User: How does a nanobody grip a patch of greasy helical side chains bordered by glutamates? The target is a Halomonas antitoxin SocA-like Panacea domain-containing protein.

Target: MANVLNIANYLLAKAAASEGERAKLSNLKLQKLLYYVQGFHAVLLKRPAFDDRIEAWMHGPVIPTVYHHYKDHGNAQIPAIMPLEEVEIDEETAELVDEVFNVYAQHSAWHLRNLTHEEDPWINRFDANSGSSEIKLEDLEAFFPSLLE

Starting nanobody: QVQLQESGGGTVQPGGSLKLSCSAAPEITSSISAMGWFRQAPGQEREFVAGIFRIGGSTYYADSVKGRFTISRDNAMNAVYLQMNSVKAEDTAVYYCAAQNLITRISKPGAYNYWGQGTQVTVSS

Co-folded model of the target and the binder:
Amino acid sequence: MANVLNIANYLLAKAAASEGERAKLSNLKLQKLLYYVQGFHAVLLKRPAFDDRIEAWMHGPVIPTVYHHYKDHGNAQIPAIMPLEEVEIDEETAELVDEVFNVYAQHSAWHLRNLTHEEDPWINRFDANSGSSEIKLEDLEAFFPSLLE
Amino acid sequence: QVQLQESGGGTVQPGGSLKLSCSAAPEITSSISAMGWFRQAPGQEREFVAGIFRIGGSTYYADSVKGRFTISRDNAMNAVYLQMNSVKAEDTAVYYCAAQNLITRISKPGAYNYWGQGTQVTVSS
Repeated sequence: MANVLNIANYLLAKAAASEGERAKLSNLKLQKLLYYVQGFHAVLLKRPAFDDRIEAWMHGPVIPTVYHHYKDHGNAQIPAIMPLEEVEIDEETAELVDEVFNVYAQHSAWHLRNLTHEEDPWINRFDANSGSSEIKLEDLEAFFPSLLE
Repeated sequence: QVQLQESGGGTVQPGGSLKLSCSAAPEITSSISAMGWFRQAPGQEREFVAGIFRIGGSTYYADSVKGRFTISRDNAMNAVYLQMNSVKAEDTAVYYCAAQNLITRISKPGAYNYWGQGTQVTVSS
């Protein structure tokens, strides 16, 4: 099981080697990519990628520990701090992250936010009164098979 | 240039077995995220038969073939196989191997980037 910040650093390194929309990783976009990493990892590799909780916020799923780690960047692009080959991540998880990046990093942060608003994990947990209910691993396991099919 | 090549098609009696193979050209194997088999009978739309993901090796089957057909692959996704057991007349079709670069929509033909030329399977007495 990888540390969630190692996965974040991996995504940032991939973005740094990319062009166009794939290169533009804000905190908001990073949160969405991490959400998709966890969901696909759970259903393809049968275990979570990270232990950190995911919460349903107004603008989609968020991993609060990661959100606060990068909050000083505001809505700006987050720079990579190390090259891809130096990130500590197991090969199986890295391969999964590469596939998620391939599918989703082409979209803007706002586009990804809108996608998550149409998906059961966010729909079922977001409460405008509370605003921060946990999206549990079983919510992801129930929904993500539909994206595979 | 041929990037996917099917083999193993032919005539088989009802209740019999047949194994299809599909080989991927080396230049595409590193980019393949999933492979699948589709089939098309005359006058019918191309339909999903079976698929397998590279990551985790999860398999998916059309309801019409579950329990009778088995998809498998080699570790490097150089090849994918379809073991067809207990075949029925309804299984008569051209079978196509396909590959995609995505981890989504394994049963959807529109998700696939590469297609073989097809191999005929005929189930007849």

Model: It has to cover hydrocarbon while leaving the carboxylates water or polar partners. With each chain numbered sequentially, binder Phe53, Ile55 and Ile103 start against a target patch including Phe40, Leu44, Leu45 and Leu148, while binder Arg54 forms salt bridges with target Glu95 and Glu99. All structures and binding effects here are predictions, not experimental findings.

User: Binder Leu102, in CDR3, rests on target Val103. Does L102R weaken the interaction?

Model: No, the predicted interaction tightens. Arg102 only grazes target Glu99, Asn102 and Val103, and neighbouring binder residues lose contacts, so packing doesn't explain the gain. Positive charge may suit this acidic surface. This mutant becomes the reference, the best design so far, on which further substitutions are made.

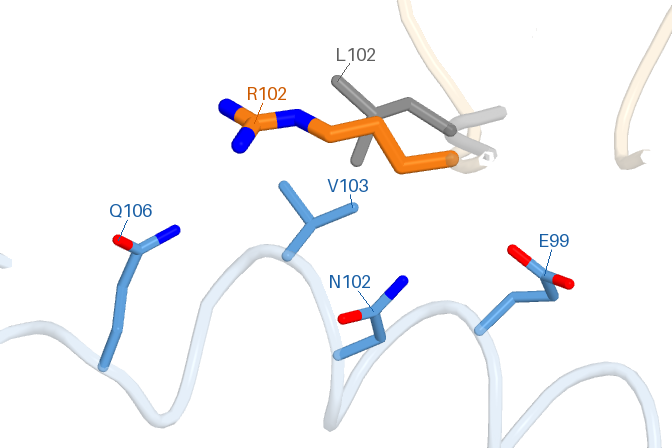
L102R beside target Glu99, Asn102, Val103 and Gln106, with the old side chain gray, the new one orange and target residues blue. Throughout, dashed lines are the polar contacts of just the one model drawn; the text counts only contacts that most of the models share.

User: Binder Phe53 contacts target Leu44 and Leu148, Ser58 and Arg102 touch the target lightly, and Ser107 hydrogen-bonds to target Glu149's backbone. With F53Q+S58G+R102S+S107K, would binding suffer?

Model: No, it is predicted to hold steady, and the reference stays. Gln53 loses target Leu148, but Lys107 gains a salt bridge with Glu149 and the neighbouring CDR3 contacts lost earlier return. Gains and losses may cancel.

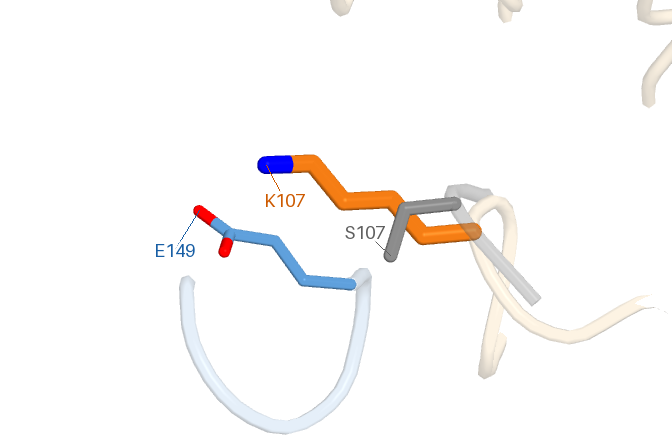
S107K beside target Glu149.

User: Binder Ser58 skims target Val43, Leu44 and Lys46, while Tyr60 and Ile106 lie against target Glu149. Is S58G+Y60K+I106L likely to strengthen binding?

Model: No, predicted binding is far weaker, with no reliable placement of the nanobody. S58G also appears in the neutral mutant, so suspicion falls on disturbed packing around target Glu149.

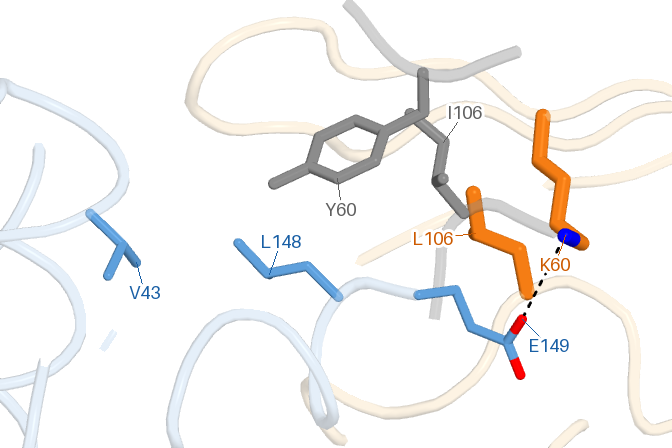
I106L and Y60K near target Val43, Leu148 and Glu149.

User: Binder Ser33, in CDR1, hydrogen-bonds to target Glu99. Does the S33G mutant bind more tightly than the reference?

Model: No, far less tightly in the prediction, which finds no dependable complex. Glycine removes the hydroxyl, probably depriving that carboxylate of a partner, and may also loosen the loop.

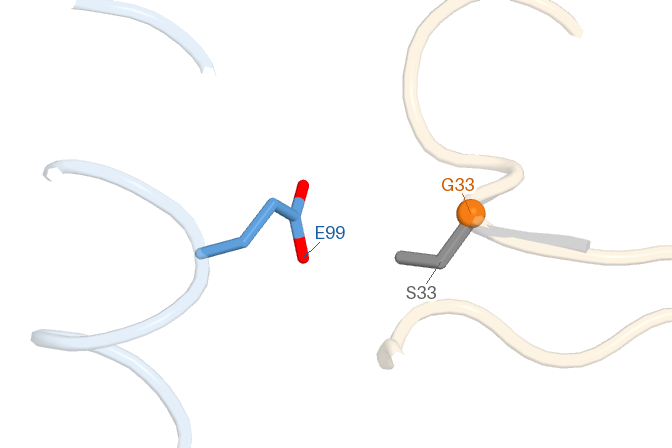
S33G beside target Glu99.

User: Binder Gly56, in CDR2, brushes target Leu44 and Leu45. Any binding benefit from G56N?

Model: None. It's a large predicted liability, and the binding geometry becomes uncertain. A side chain may crowd those leucines, or the turn may need glycine's backbone freedom.

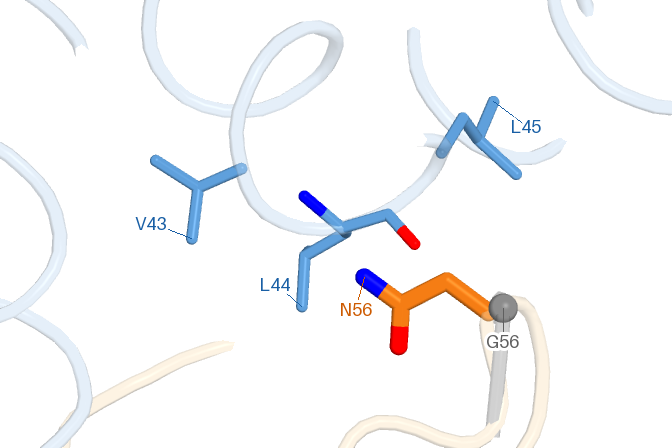
G56N laid onto the reference pose, near target Val43, Leu44 and Leu45.

User: Binder Tyr60, Ile106 and Ser107 all meet target Glu149. Does Y60L+I106S+S107K weaken the interaction?

Model: Yes, the modelled interaction weakens sharply, leaving no trustworthy contacts. The neutral mutant also carries S107K, so smaller side chains at 60 and 106 seem the likelier cause.

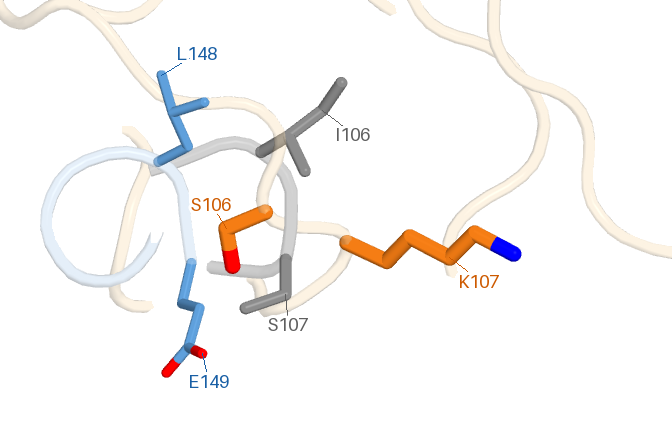
I106S and S107K near target Leu148 and Glu149.

User: Binder Ser58 sits at the rim, Ile103 presses on target Phe40 and Glu99, and Arg105 runs along target Leu147 and Glu149. With S58D+I103E+R105E, would binding suffer?

Model: Yes, predicted binding suffers badly, and no clear arrangement emerges. The added carboxylates plausibly repel the target's glutamates, and burying one against Phe40 would be costly.

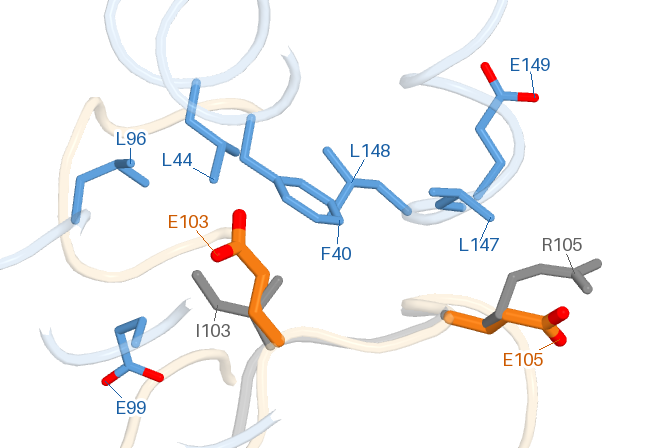
I103E and R105E laid onto the reference pose, near target Phe40, Glu99, Leu147 and Glu149.

User: Binder Ser107 hydrogen-bonds to the backbone of target Glu149. Is S107D likely to strengthen binding?

Model: No, it is expected to weaken it greatly, with the nanobody's position unresolved. Lysine is accommodated here in the neutral mutant, which suggests charge repulsion from Glu149 more than a need for serine.

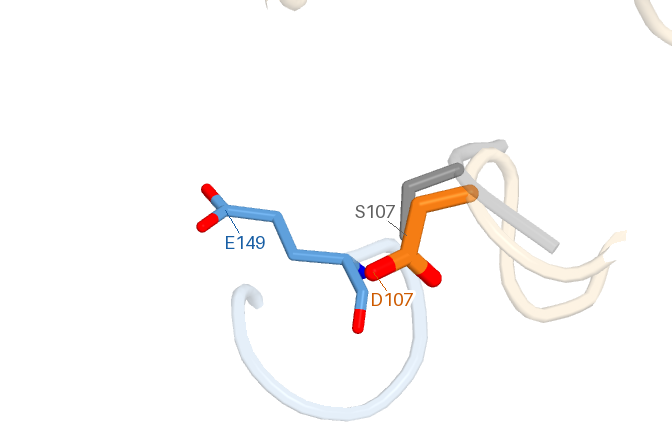
S107D beside target Glu149.

User: Binder Phe53 covers target Leu44 and Leu148, Ile55 nestles among target Leu45, Glu95, Leu96 and Glu99, and Ile106 and Ser107 hold the target's chain end. Does F53L+I55G+I106Y+S107K bind more tightly than the reference?

Model: No, computed binding is far looser, without a credible complex. Removing the Ile55 side chain probably uncovers hydrophobic surface, though the other substitutions may contribute.

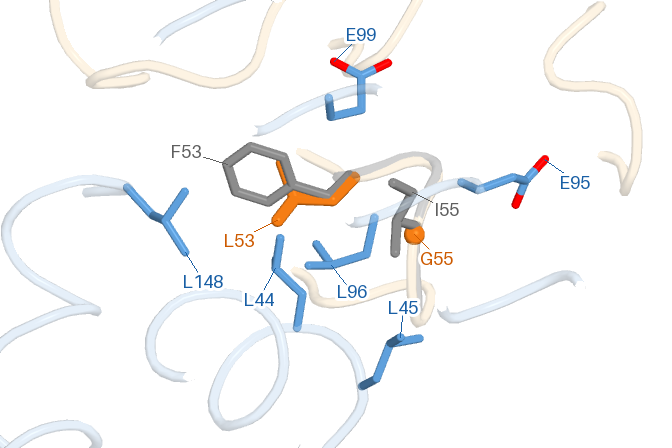
I55G and F53L laid onto the reference pose, near target Leu44, Leu45, Leu96 and Leu148.

User: Binder Phe53 touches target Leu44 and Leu148, Ile103 meets target Phe40 and Glu99, and Ser107 bonds to target Glu149. Any binding benefit from F53Y+I103L+S107Y?

Model: Yes, a predicted benefit, making this the new reference. Tyr53 keeps its packing and adds a hydrogen bond to target Leu148's backbone. Leu103 additionally reaches target Leu44 and Leu148, while Tyr107 trades hydrogen bonds for packing on Glu149. The new bond and fuller hydrophobic coverage may both help.

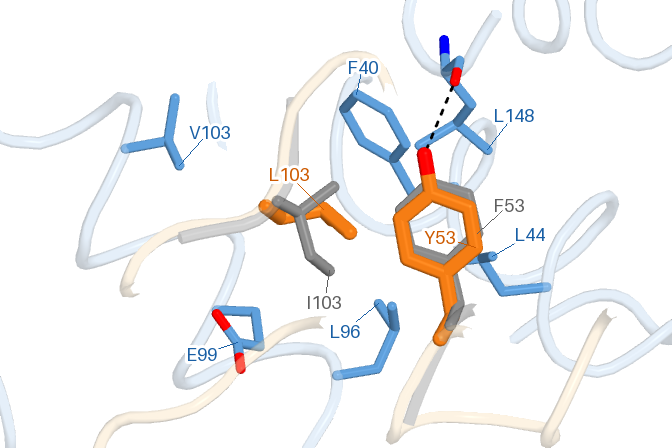
I103L and F53Y near target Phe40, Leu44, Glu99 and Leu148.

User: Binder Ser58 grazes target Leu44 and Lys46, Thr104 skims target Leu147 and Leu148, Tyr107 leans on target Glu149, and Ala111 makes no consistent contact. Does S58V+T104I+Y107S+A111N weaken the interaction?

Model: No, the modelled interaction tightens, and this becomes the reference. Val58 settles on target Leu44, and Ile104 on target Val103. Ser107 regains a hydrogen bond to Glu149's backbone, while Asn111 remains uninvolved. Replacing small polar groups with hydrocarbon plausibly extends the buried patch, but no substitution is tested alone.

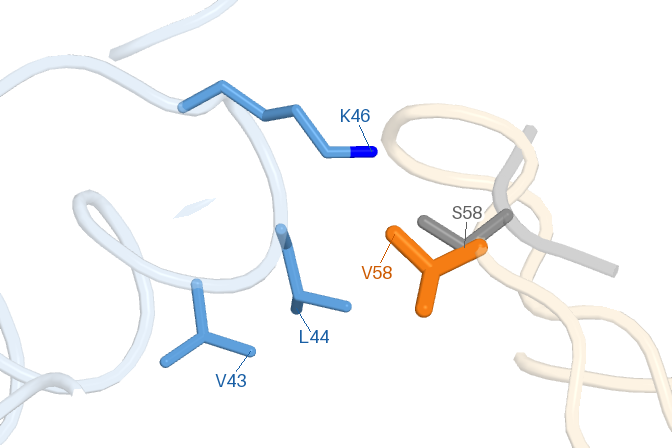
S58V near target Val43, Leu44 and Lys46.

User: Binder Val58 contacts target Leu44, Tyr60 and Arg105 both lie against target Leu148 and Glu149, and Ser107 bonds to the latter. With V58W+Y60F+R105E+S107A, would binding suffer?

Model: Yes, predicted binding suffers. Trp58 spreads over target Val43, Leu44, Pro145 and Leu148, but binder Tyr53 loses Leu44, Phe60 loses Leu148 and Ala107 loses the hydrogen bond. The bulky indole may displace its neighbours, and Glu105 may repel target Glu149.

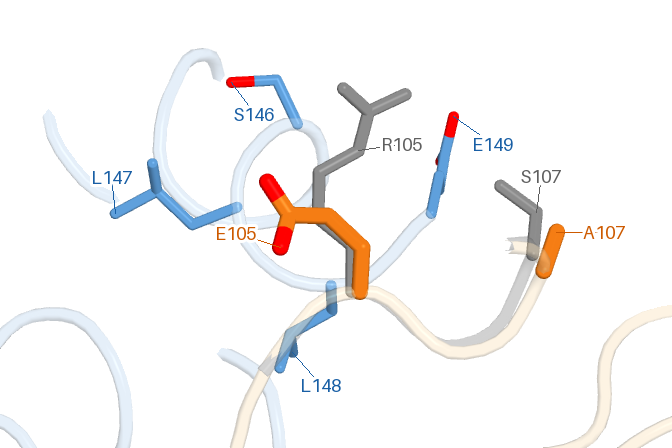
R105E and S107A near target Ser146, Leu147, Leu148 and Glu149.

User: Binder Tyr53 and Ser107 hydrogen-bond to the target's chain end, and Gly56 lies beside target Leu44 and Leu45. Is Y53L+G56S+S107A likely to strengthen binding?

Model: No, computed binding falls steeply, and the interface is undefined. Both hydroxyls disappear and position 56 again acquires a side chain; any of these could be responsible.

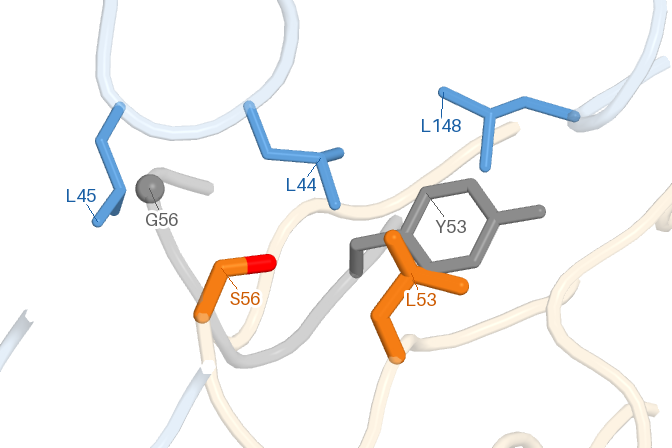
Y53L and G56S near target Leu44, Leu45 and Leu148.

User: Binder Ser33 bonds to target Glu99, Ile55 sits among the target's leucines, and Tyr60 and Ile106 meet target Leu148 and Glu149. Does S33G+I55H+Y60L+I106V bind more tightly than the reference?

Model: No, far less tightly by prediction, with no settled orientation. S33G is damaging alone and might suffice, while polar histidine probably suits the leucines poorly.

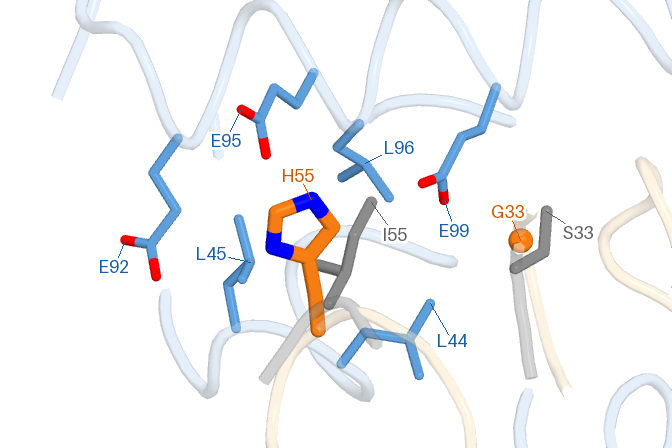
I55H and S33G near target Leu44, Leu45, Glu95, Leu96 and Glu99.

User: Binder Tyr53, Ile55 and Leu103 surround target Leu44, and Ile106 pairs its backbone with target Leu148. Any binding benefit from Y53F+I55Y+L103G+I106V?

Model: None. It's a severe predicted liability, and contacts can't be assigned. Glycine at 103 probably leaves a cavity, and tyrosine may be too large at 55.

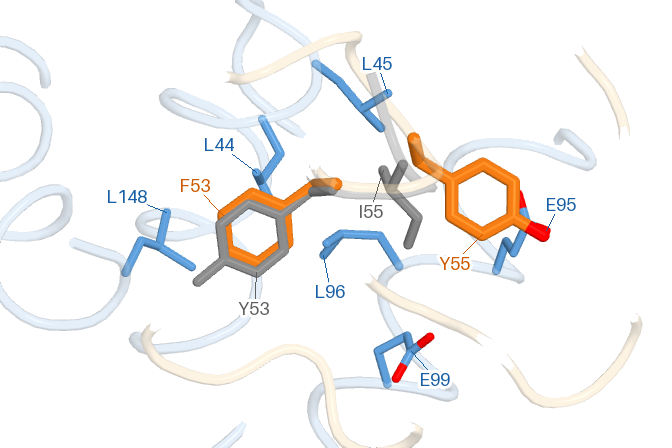
I55Y and Y53F laid onto the reference pose, near target Leu44, Leu45, Leu96 and Leu148.

User: Binder Tyr53 bonds to target Leu148, Gly56 brushes target Leu44 and Leu45, and Leu103 covers target Phe40, Leu44, Glu99 and Leu148. Does Y53F+G56V+L103K weaken the interaction?

Model: Yes, the predicted interaction weakens greatly, and no convincing fit remains. Earlier references carry Phe53, so a buried lysine charge or crowding at 56 is the more plausible cause.

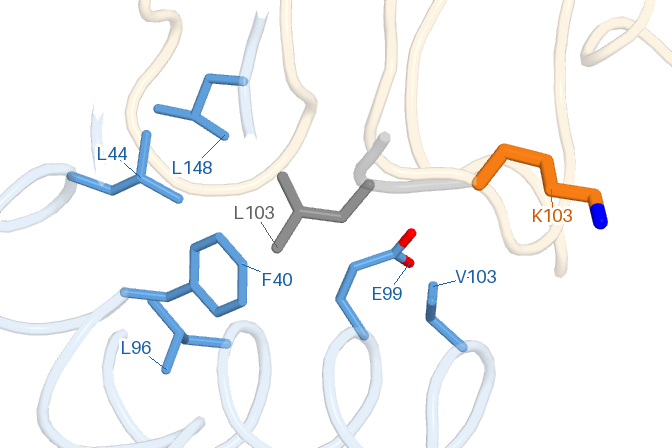
L103K near target Phe40, Leu44, Glu99 and Leu148.

User: Which design comes out best overall?

Model: The one carrying F53Y+S58V+L102R+I103L+T104I+A111N, with a confidently modelled interface and far better predicted binding than the start: QVQLQESGGGTVQPGGSLKLSCSAAPEITSSISAMGWFRQAPGQEREFVAGIYRIGGVTYYADSVKGRFTISRDNAMNAVYLQMNSVKAEDTAVYYCAAQNRLIRISKPGNYNYWGQGTQVTVSS

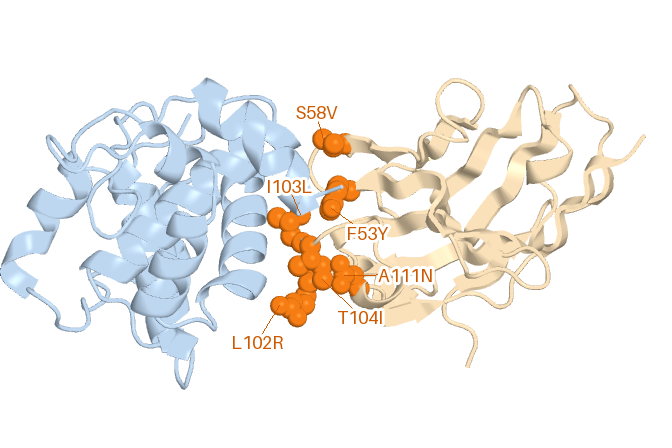
The whole final complex, with the target pale blue, the binder pale orange and side chains that differ from the start as orange spheres.

User: What does this target want from a binder?

Model: The predictions favor hydrophobic cover over target Phe40, Leu44, Leu45, Val103 and Leu148: medium-sized aliphatic side chains at binder positions 55, 58, 103 and 104, and a tyrosine at 53 that both packs and hydrogen-bonds. Those preferences come from combined substitutions, so individual credit is uncertain.

Around that core, they favor keeping binder Ser33 and Arg54 as partners for target Glu99, arginine over leucine at 102, and binder Tyr60, Arg105, Ile106 and Ser107 along the target's chain end. They disfavor replacing binder Gly56, putting glycine or charge into the hydrophobic core, and placing acidic side chains near target Glu149.